Shaping a minibinder against a bacterial SCP2 domain

The target is a bacterial SCP2 domain-containing protein, and the sequence used here may be just one domain of it. The binding site is a mostly helical patch of hydrophobic side chains bordered by charged ones.

Target sequence: MSASEFLNMLPPAYDAEAADGAEGTVQLNVSTPAYVVLTSDGLTVHDGTAADPDVTLIASDEDLISVLRGDLDGVEAFLAGKLQVEGDLQLAKDIPTFFNKDQLA

Starting binder, 76 residues: SNKMKEELYEKVDYLWERLEILIRQYGKDDPVVKLNHFKTEQLEELVAEADEEEDEKLMELIDSAEDRQEREIAKQ

In silico complex, binder last:
Amino acid sequence: MSASEFLNMLPPAYDAEAADGAEGTVQLNVSTPAYVVLTSDGLTVHDGTAADPDVTLIASDEDLISVLRGDLDGVEAFLAGKLQVEGDLQLAKDIPTFFNKDQLA
Amino acid sequence: SNKMKEELYEKVDYLWERLEILIRQYGKDDPVVKLNHFKTEQLEELVAEADEEEDEKLMELIDSAEDRQEREIAKQ
């Protein structure tokens, strides 16, 4: 499964209460770059590169999918260099907690 | 083992010491410093919480962090 196909699963899996009002733009620099926008209304997915993202995540498609599914610990991936992060490091650490994992399987 | 846990704590202390070098080179607000500071904090928390099975994995992660710090220091 490519990251782009996987990202379409994120909006219905997004749990705004778990995100505790987090708002911002998350750039995902994977095989086909995309970004997600978090608002009080939910999460939306967009192709390409955001003008001014709050945080940028760089990873392989497989590693990003694994982190968001909970199959790979995000902090461990970050420490091992499998997930590179630019910008808001705390937001990056929190992102995997924003999703219902049952809906990402 | 107690020996591996002692080594992990010593390596974390070493990461903190090297971070001070990065702060003097780059300034505390530089992205290089912020990134390495955050990594060191996360590693310290993991070492404190880890059981014996996790200690070997943490050794690998800390070695990677040390290598990254050394590369950043060497860029000067």
């Amino acid at each position: 499964m490519s990251a782009s196909e996987f990202l379409n699963m994120l909006p219905p899996a997004y749990d705004a209460e778990a995100a505790d009002g987090a708002e911002g733009t998350v750039q995902l620099n994977v095989s086909t770059p995309a970004y997600v926008v978090l608002t009080s209304d939910g999460l939306t997915v967009h192709d390409g590169t955001a003008a001014d993202p709050d945080v940028t995540l760089i990873a392989s498609d497989e590693d990003l999918i694994s982190v968001l599914r909970g199959d790979l610990d995000g902090v461990e991936a970050f420490l091992a260099g499998k997930l590179q992060v630019e910008g808001d490091l705390q937001l990056a650490k929190d992102i995997p907690t924003f999703f219902n994992k049952d809906q990402l399987a | 083992s107690n020996k591996m846990k002692e080594e992990l704590y010593e390596k974390v202390d070493y990461l903190w010491e090297r971070l001070e070098i990065l702060i003097r080179q780059y300034g505390k607000d530089d992205p290089v410093v912020k990134l390495n500071h955050f990594k060191t904090e996360q590693l310290e928390e993991l070492v404190a919480e880890a059981d014996e099975e996790e200690d070997e994995k943490l050794m690998e992660l800390i070695d990677s962090a040390e290598d990254r710090q050394e590369r950043e220091i060497a860029k000067q």

All structures and effects on binding described here are computed, and none should be taken as an experimental result.

Target Val75, Phe78, Leu79, Ala80 and Leu89 form the patch, with Asp73, Glu76, Gln90 and Lys93 around it. The binder presents Leu35, Phe38, Lys39, Gln42 and Leu43 from helix 2, and Lys57 and Leu61 from helix 3. Each design is made from and compared with the best so far, called the template, which is initially the starting binder.

The first design is Leu35Glu + Phe38Gln + Lys39Glu + Lys57Ala. Binder Leu35, Phe38 and Lys39 surround target Phe78, while Lys57 forms a salt bridge with target Glu76. The combination is predicted to be very harmful, and it yields no reliable model of the complex. Lost hydrophobic cover and a lost charge pair are plausible causes, but their shares cannot be separated.

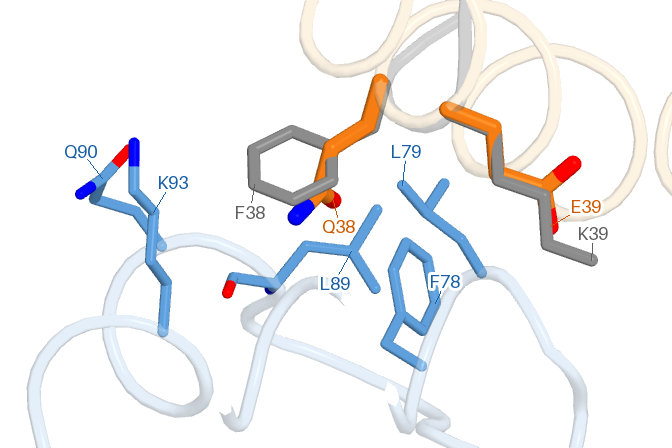
Phe38Gln and Lys39Glu are overlaid on the template's pose near target Phe78, Leu79 and Leu89, with old side chains gray, new ones orange and target residues blue. The close-ups each come from a single predicted structure, whose polar contacts are dashed; some don't hold up in repeat predictions, and the text doesn't count them.

Leu61Val shortens a binder side chain that rests on target Leu79 and Ala80. This design is predicted to bind worse, and its placement is uncertain. Valine may fall short of the target, and its branching near the backbone suits a helix less well.

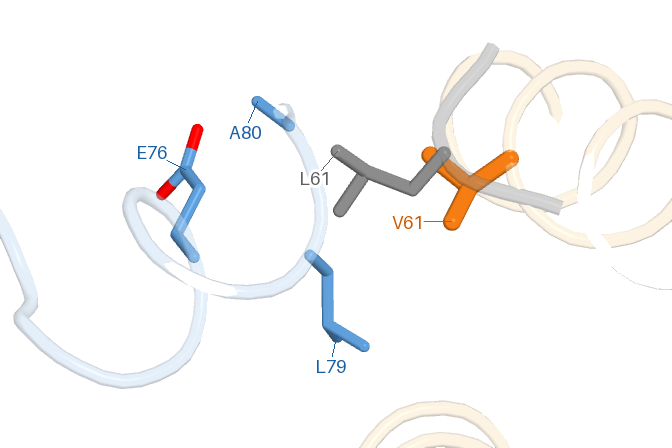
Leu61Val is shown with target Glu76, Leu79 and Ala80.

Lys39Leu replaces the binder lysine lying across target Phe78 and Leu79. The substitution is predicted to be harmless but brings no gain, so the template stays. Leucine touches the same two residues, with some reshuffling of contacts nearby, which suggests that lysine serves here mainly through its hydrocarbon stem.

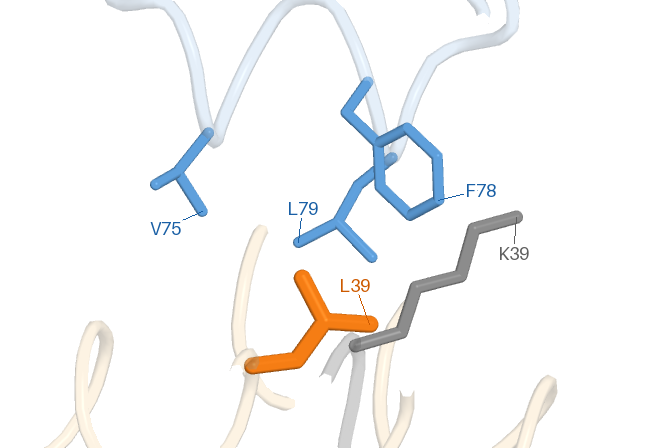
Lys39Leu is shown with target Val75, Phe78 and Leu79.

In Lys34Ile + Leu35Arg + Gln42Ile + Leu46Met, the original Lys34 and Leu46 only graze the target. Binder Leu35 meets target Phe78 and Leu89, and Gln42 lies against target Val75 and Leu79 while hydrogen bonding to Lys93. Binding is predicted to be worse, with no dependable bound structure. Isoleucine cannot keep the hydrogen bond, and arginine brings charge to a hydrophobic spot, so either could contribute.

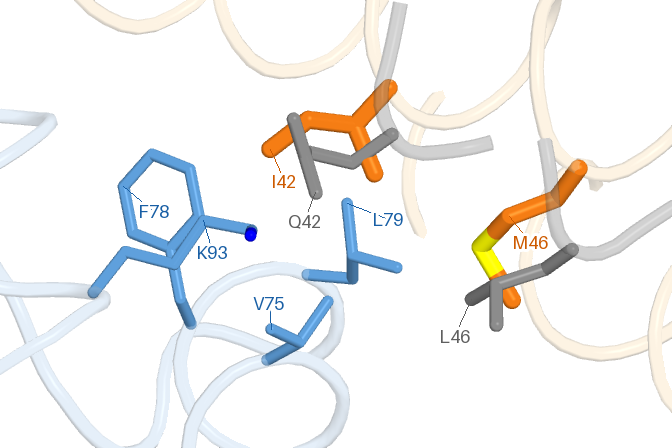
Gln42Ile and Leu46Met appear with target Val75, Phe78, Leu79 and Lys93.

Leu35Gln + Phe38Val + Lys39Arg + Ser64Asn alters the three binder residues around target Phe78, plus a serine that brushes target Leu79. The set is predicted to be very harmful, and the binder cannot be placed with confidence. Stripping nonpolar surface from around Phe78 is a likely reason, though no single substitution can be blamed.

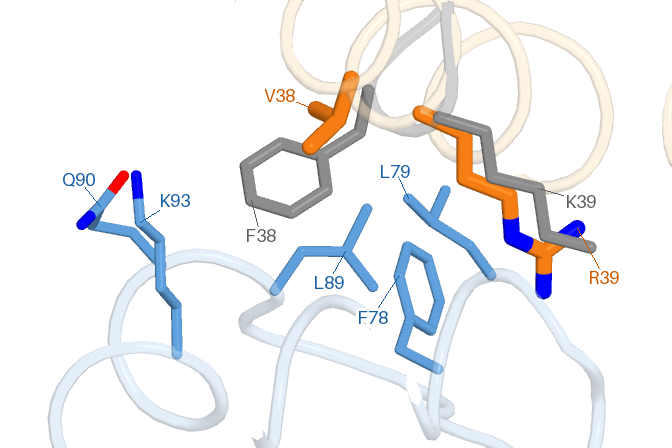
Lys39Arg and Phe38Val are overlaid on the template's pose near target Phe78, Leu79, Leu89 and Lys93.

Ala65Val enlarges a residue on binder helix 3 that has no steady contact with the target. The change is predicted to be helpful, and this design becomes the template. Val65 reaches target Leu79, probably filling space that alanine leaves open.

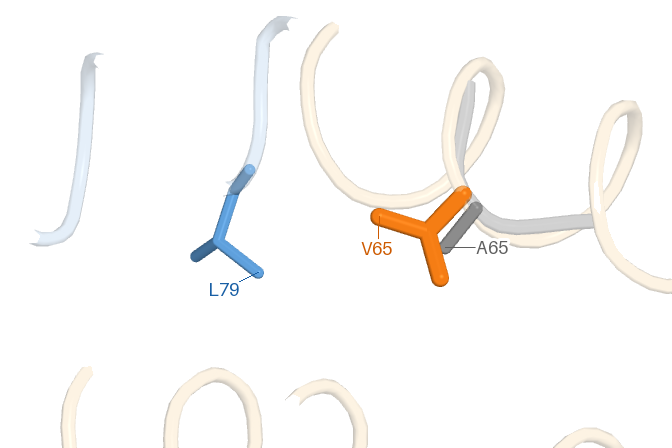
Ala65Val is shown with target Leu79.

Lys39Asp returns to the binder lysine covering target Phe78 and Leu79. The design is predicted to bind far worse and has no trustworthy pose. Unlike lysine or leucine, aspartate offers little hydrocarbon, and it would presumably hold its charge against the hydrophobic patch.

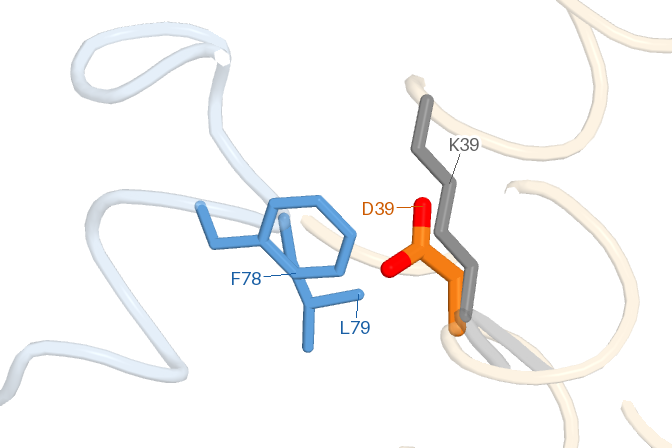
Lys39Asp is overlaid on the template's pose beside target Phe78 and Leu79.

Val65Ile adds one carbon to the binder valine that touches target Leu79. It is predicted to be very harmful. Isoleucine still meets Leu79, and binder Leu46 gains contact with target Val75, so the contacts do not explain the loss. The space may suit only a smaller side chain.

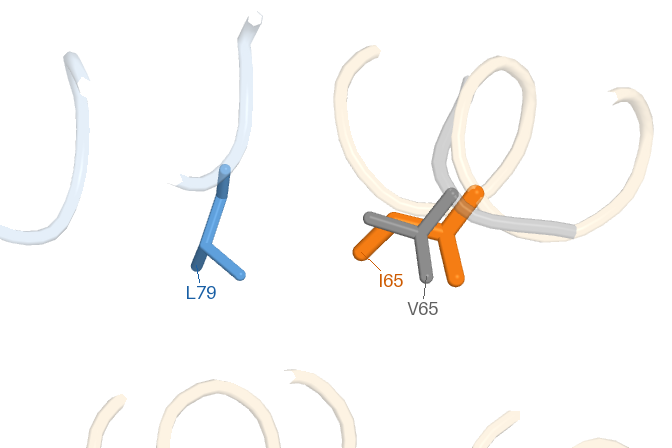
Val65Ile is shown with target Leu79.

Leu46Lys replaces a binder leucine in slight contact with target Val75, Glu76 and Leu79. This design is predicted to bind better and takes over as the template. Lys46 lies against Val75 and forms a salt bridge with target Asp73, while binder Arg68 gains a hydrogen bond to the backbone of Leu79. Lysine seems suited to the edge of the patch, where its stem finds nonpolar surface and its tip an opposite charge.

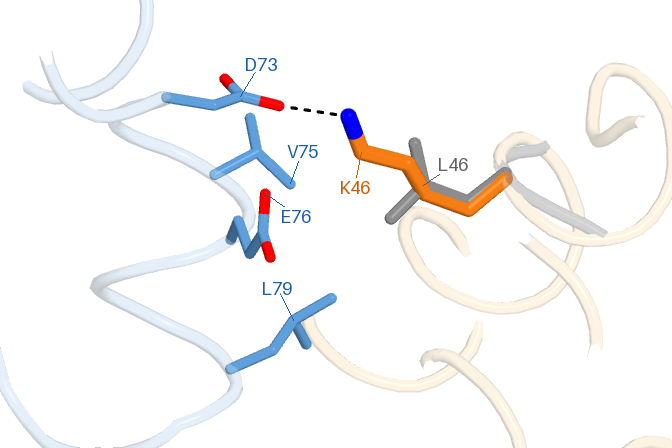
Leu46Lys appears with target Asp73, Val75, Glu76 and Leu79.

Leu61Tyr puts an aromatic ring where the binder's leucine meets target Leu79 and Ala80. Predicted binding is far worse, and no clear bound arrangement emerges. Tyrosine may be too bulky. Together with the valine result, this suggests that the position needs leucine's size and shape.

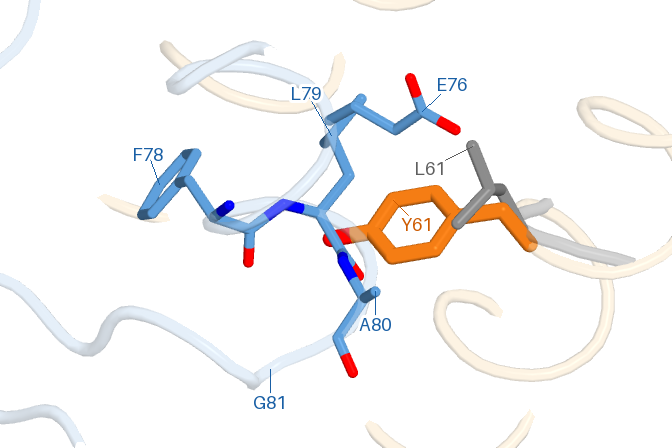
Leu61Tyr is overlaid on the template's pose near target Glu76, Leu79 and Ala80.

Leu35Thr + Gln42Asn + Ser64Ala + Glu66Ile spans both interface helices. Binder Leu35 touches target Phe78 and Leu89, Gln42 touches target Val75 and Lys93, and the other two make no lasting contact. The combination is predicted to be helpful, and all four substitutions enter the template. Thr35 keeps Phe78 but gives up Leu89, Asn42 keeps Val75 and the hydrogen bond to Lys93, and binder Phe38 gains target Gln90. Ala64 and Ile66 stay out of the interface. The shorter side chains may let the surfaces settle together, or alanine may steady its helix, but the credit belongs to the set.

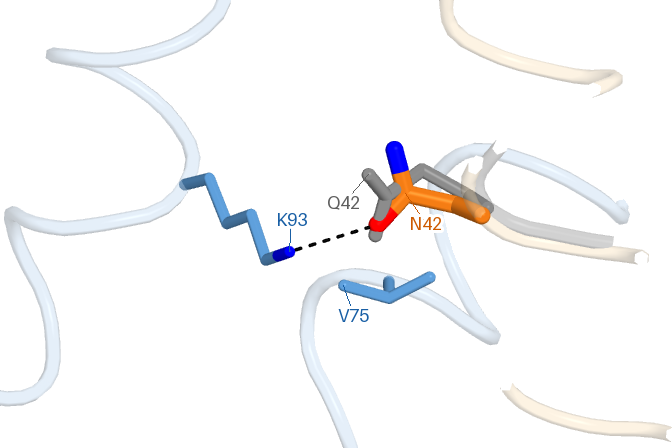
Gln42Asn is shown with target Val75 and Lys93.

His37Lys changes a residue on binder helix 2 with no regular target contact. The substitution is predicted to be very harmful. Lys37 makes no steady contact either, yet the binder adopts a different pose. The effect appears indirect, and the contacts do not reveal its cause.

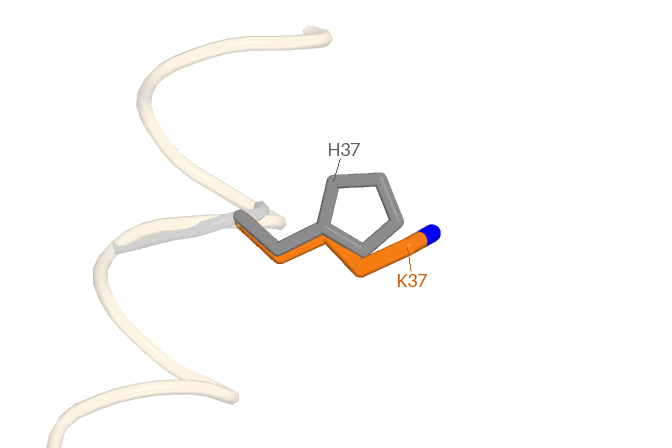
His37Lys is shown with the template overlaid on the variant's pose and no target residue close enough to draw.

Next comes Phe38Leu + Asn42His + Glu45Asp + Arg68Met. Binder Phe38 sits among target Phe78, Leu89, Gln90 and Lys93. Binder Asn42 and Glu45 hold that lysine by a hydrogen bond and a salt bridge, and Arg68 bonds to the backbone of target Leu79. The design is predicted to bind far worse, with its position on the target unresolved. Losing the ring while disturbing the partners of Lys93 could account for this, although the effects are not isolated.

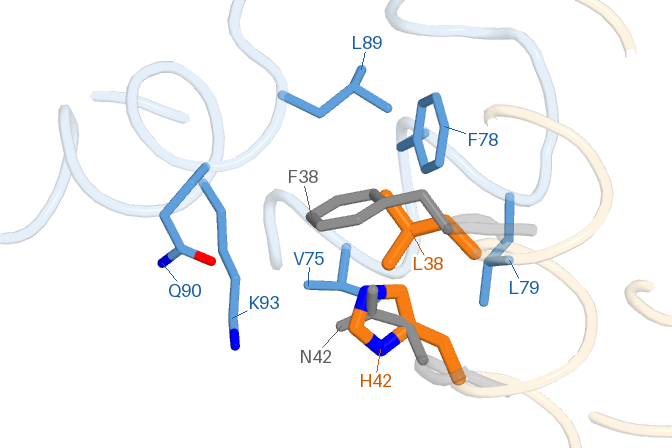
Phe38Leu and Asn42His appear with target Val75, Phe78, Leu89 and Lys93.

Arg68Lys keeps the charge of the binder arginine that bonds to the backbone of target Leu79. It is predicted to be harmless, with no benefit, and the template keeps arginine. Lys68 has no steady contact, so that hydrogen bond probably adds little.

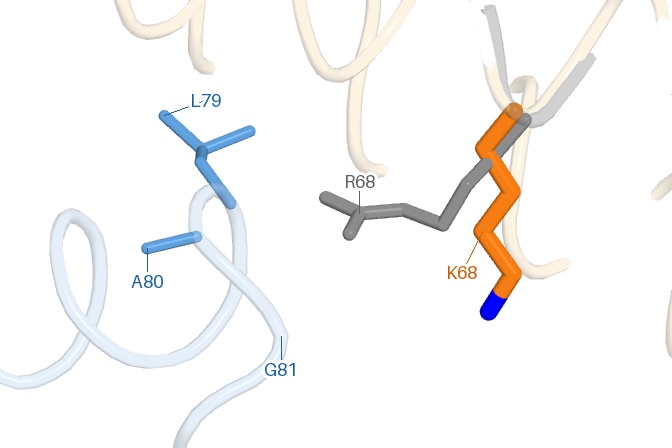
Arg68Lys is shown with target Leu79, Ala80 and Gly81.

Lys46Gly removes the binder side chain that pairs with target Asp73 and leans on Val75. The change is predicted to be harmful. Both contacts vanish, which likely explains the loss, and glycine may also loosen the helix.

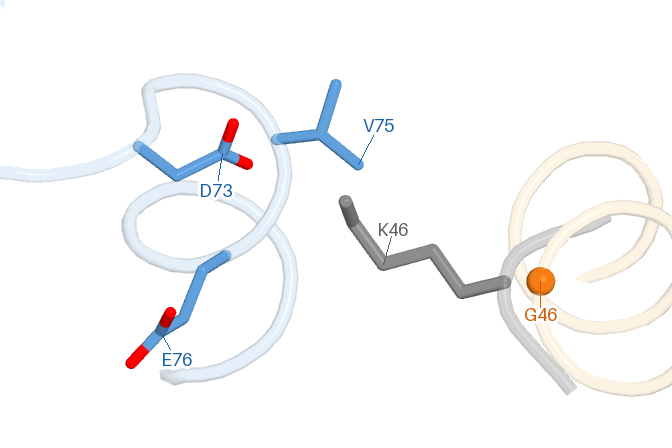
Lys46Gly appears with target Asp73, Val75 and Glu76.

Lys34Glu reverses the charge of a binder residue that only skims target Leu89. This design is predicted to bind far worse. Glu34 makes the same faint contact, leaving the result unexplained. One possibility is that extra negative charge is unfavorable between two already acidic proteins.

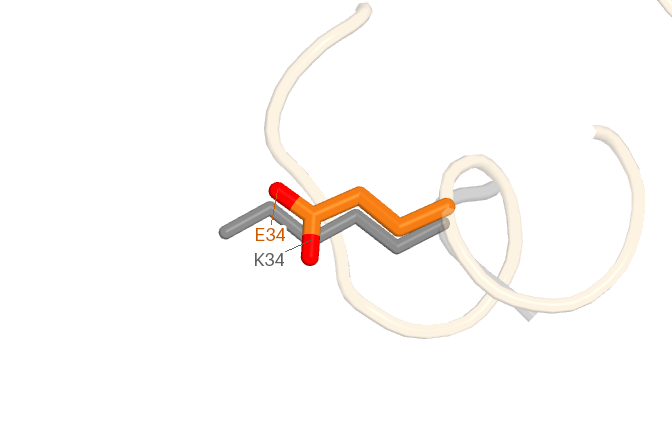
Lys34Glu is shown with no target residue close enough to draw.

The best design overall is therefore the template carrying Leu35Thr + Gln42Asn + Leu46Lys + Ser64Ala + Ala65Val + Glu66Ile. It is predicted to bind far better than the starting binder, and its interface is modelled with confidence.

Final binder: SNKMKEELYEKVDYLWERLEILIRQYGKDDPVVKTNHFKTENLEEKVAEADEEEDEKLMELIDAVIDRQEREIAKQ

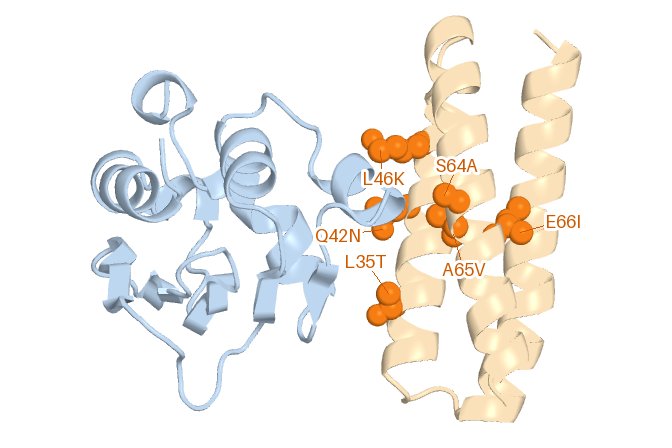
The whole final complex has the target in pale blue and the binder in pale orange, with side chains that differ from the start as orange spheres.

The predictions favor a binder that covers target Phe78 and Leu79 with closely fitted nonpolar surface. On binder helix 2, that means phenylalanine at 38, leucine at 43 and a side chain with ample hydrocarbon, lysine or leucine, at 39, while threonine suffices at 35. On helix 3, it means leucine at 61 and valine at 65. Around the patch, the favored design pairs binder Lys46 with target Asp73, binder Lys57 with target Glu76, and binder Asn42 and Glu45 with target Lys93. Support for positions 35, 38, 42, 43, 45 and 57 rests only on modelled contacts or combined substitutions.

The predictions disfavor aspartate at binder position 39, glycine at 46, valine or tyrosine at 61, and isoleucine at 65. They also favor keeping binder Lys34 over glutamate and His37 over lysine, even though these positions have little or no contact with the target.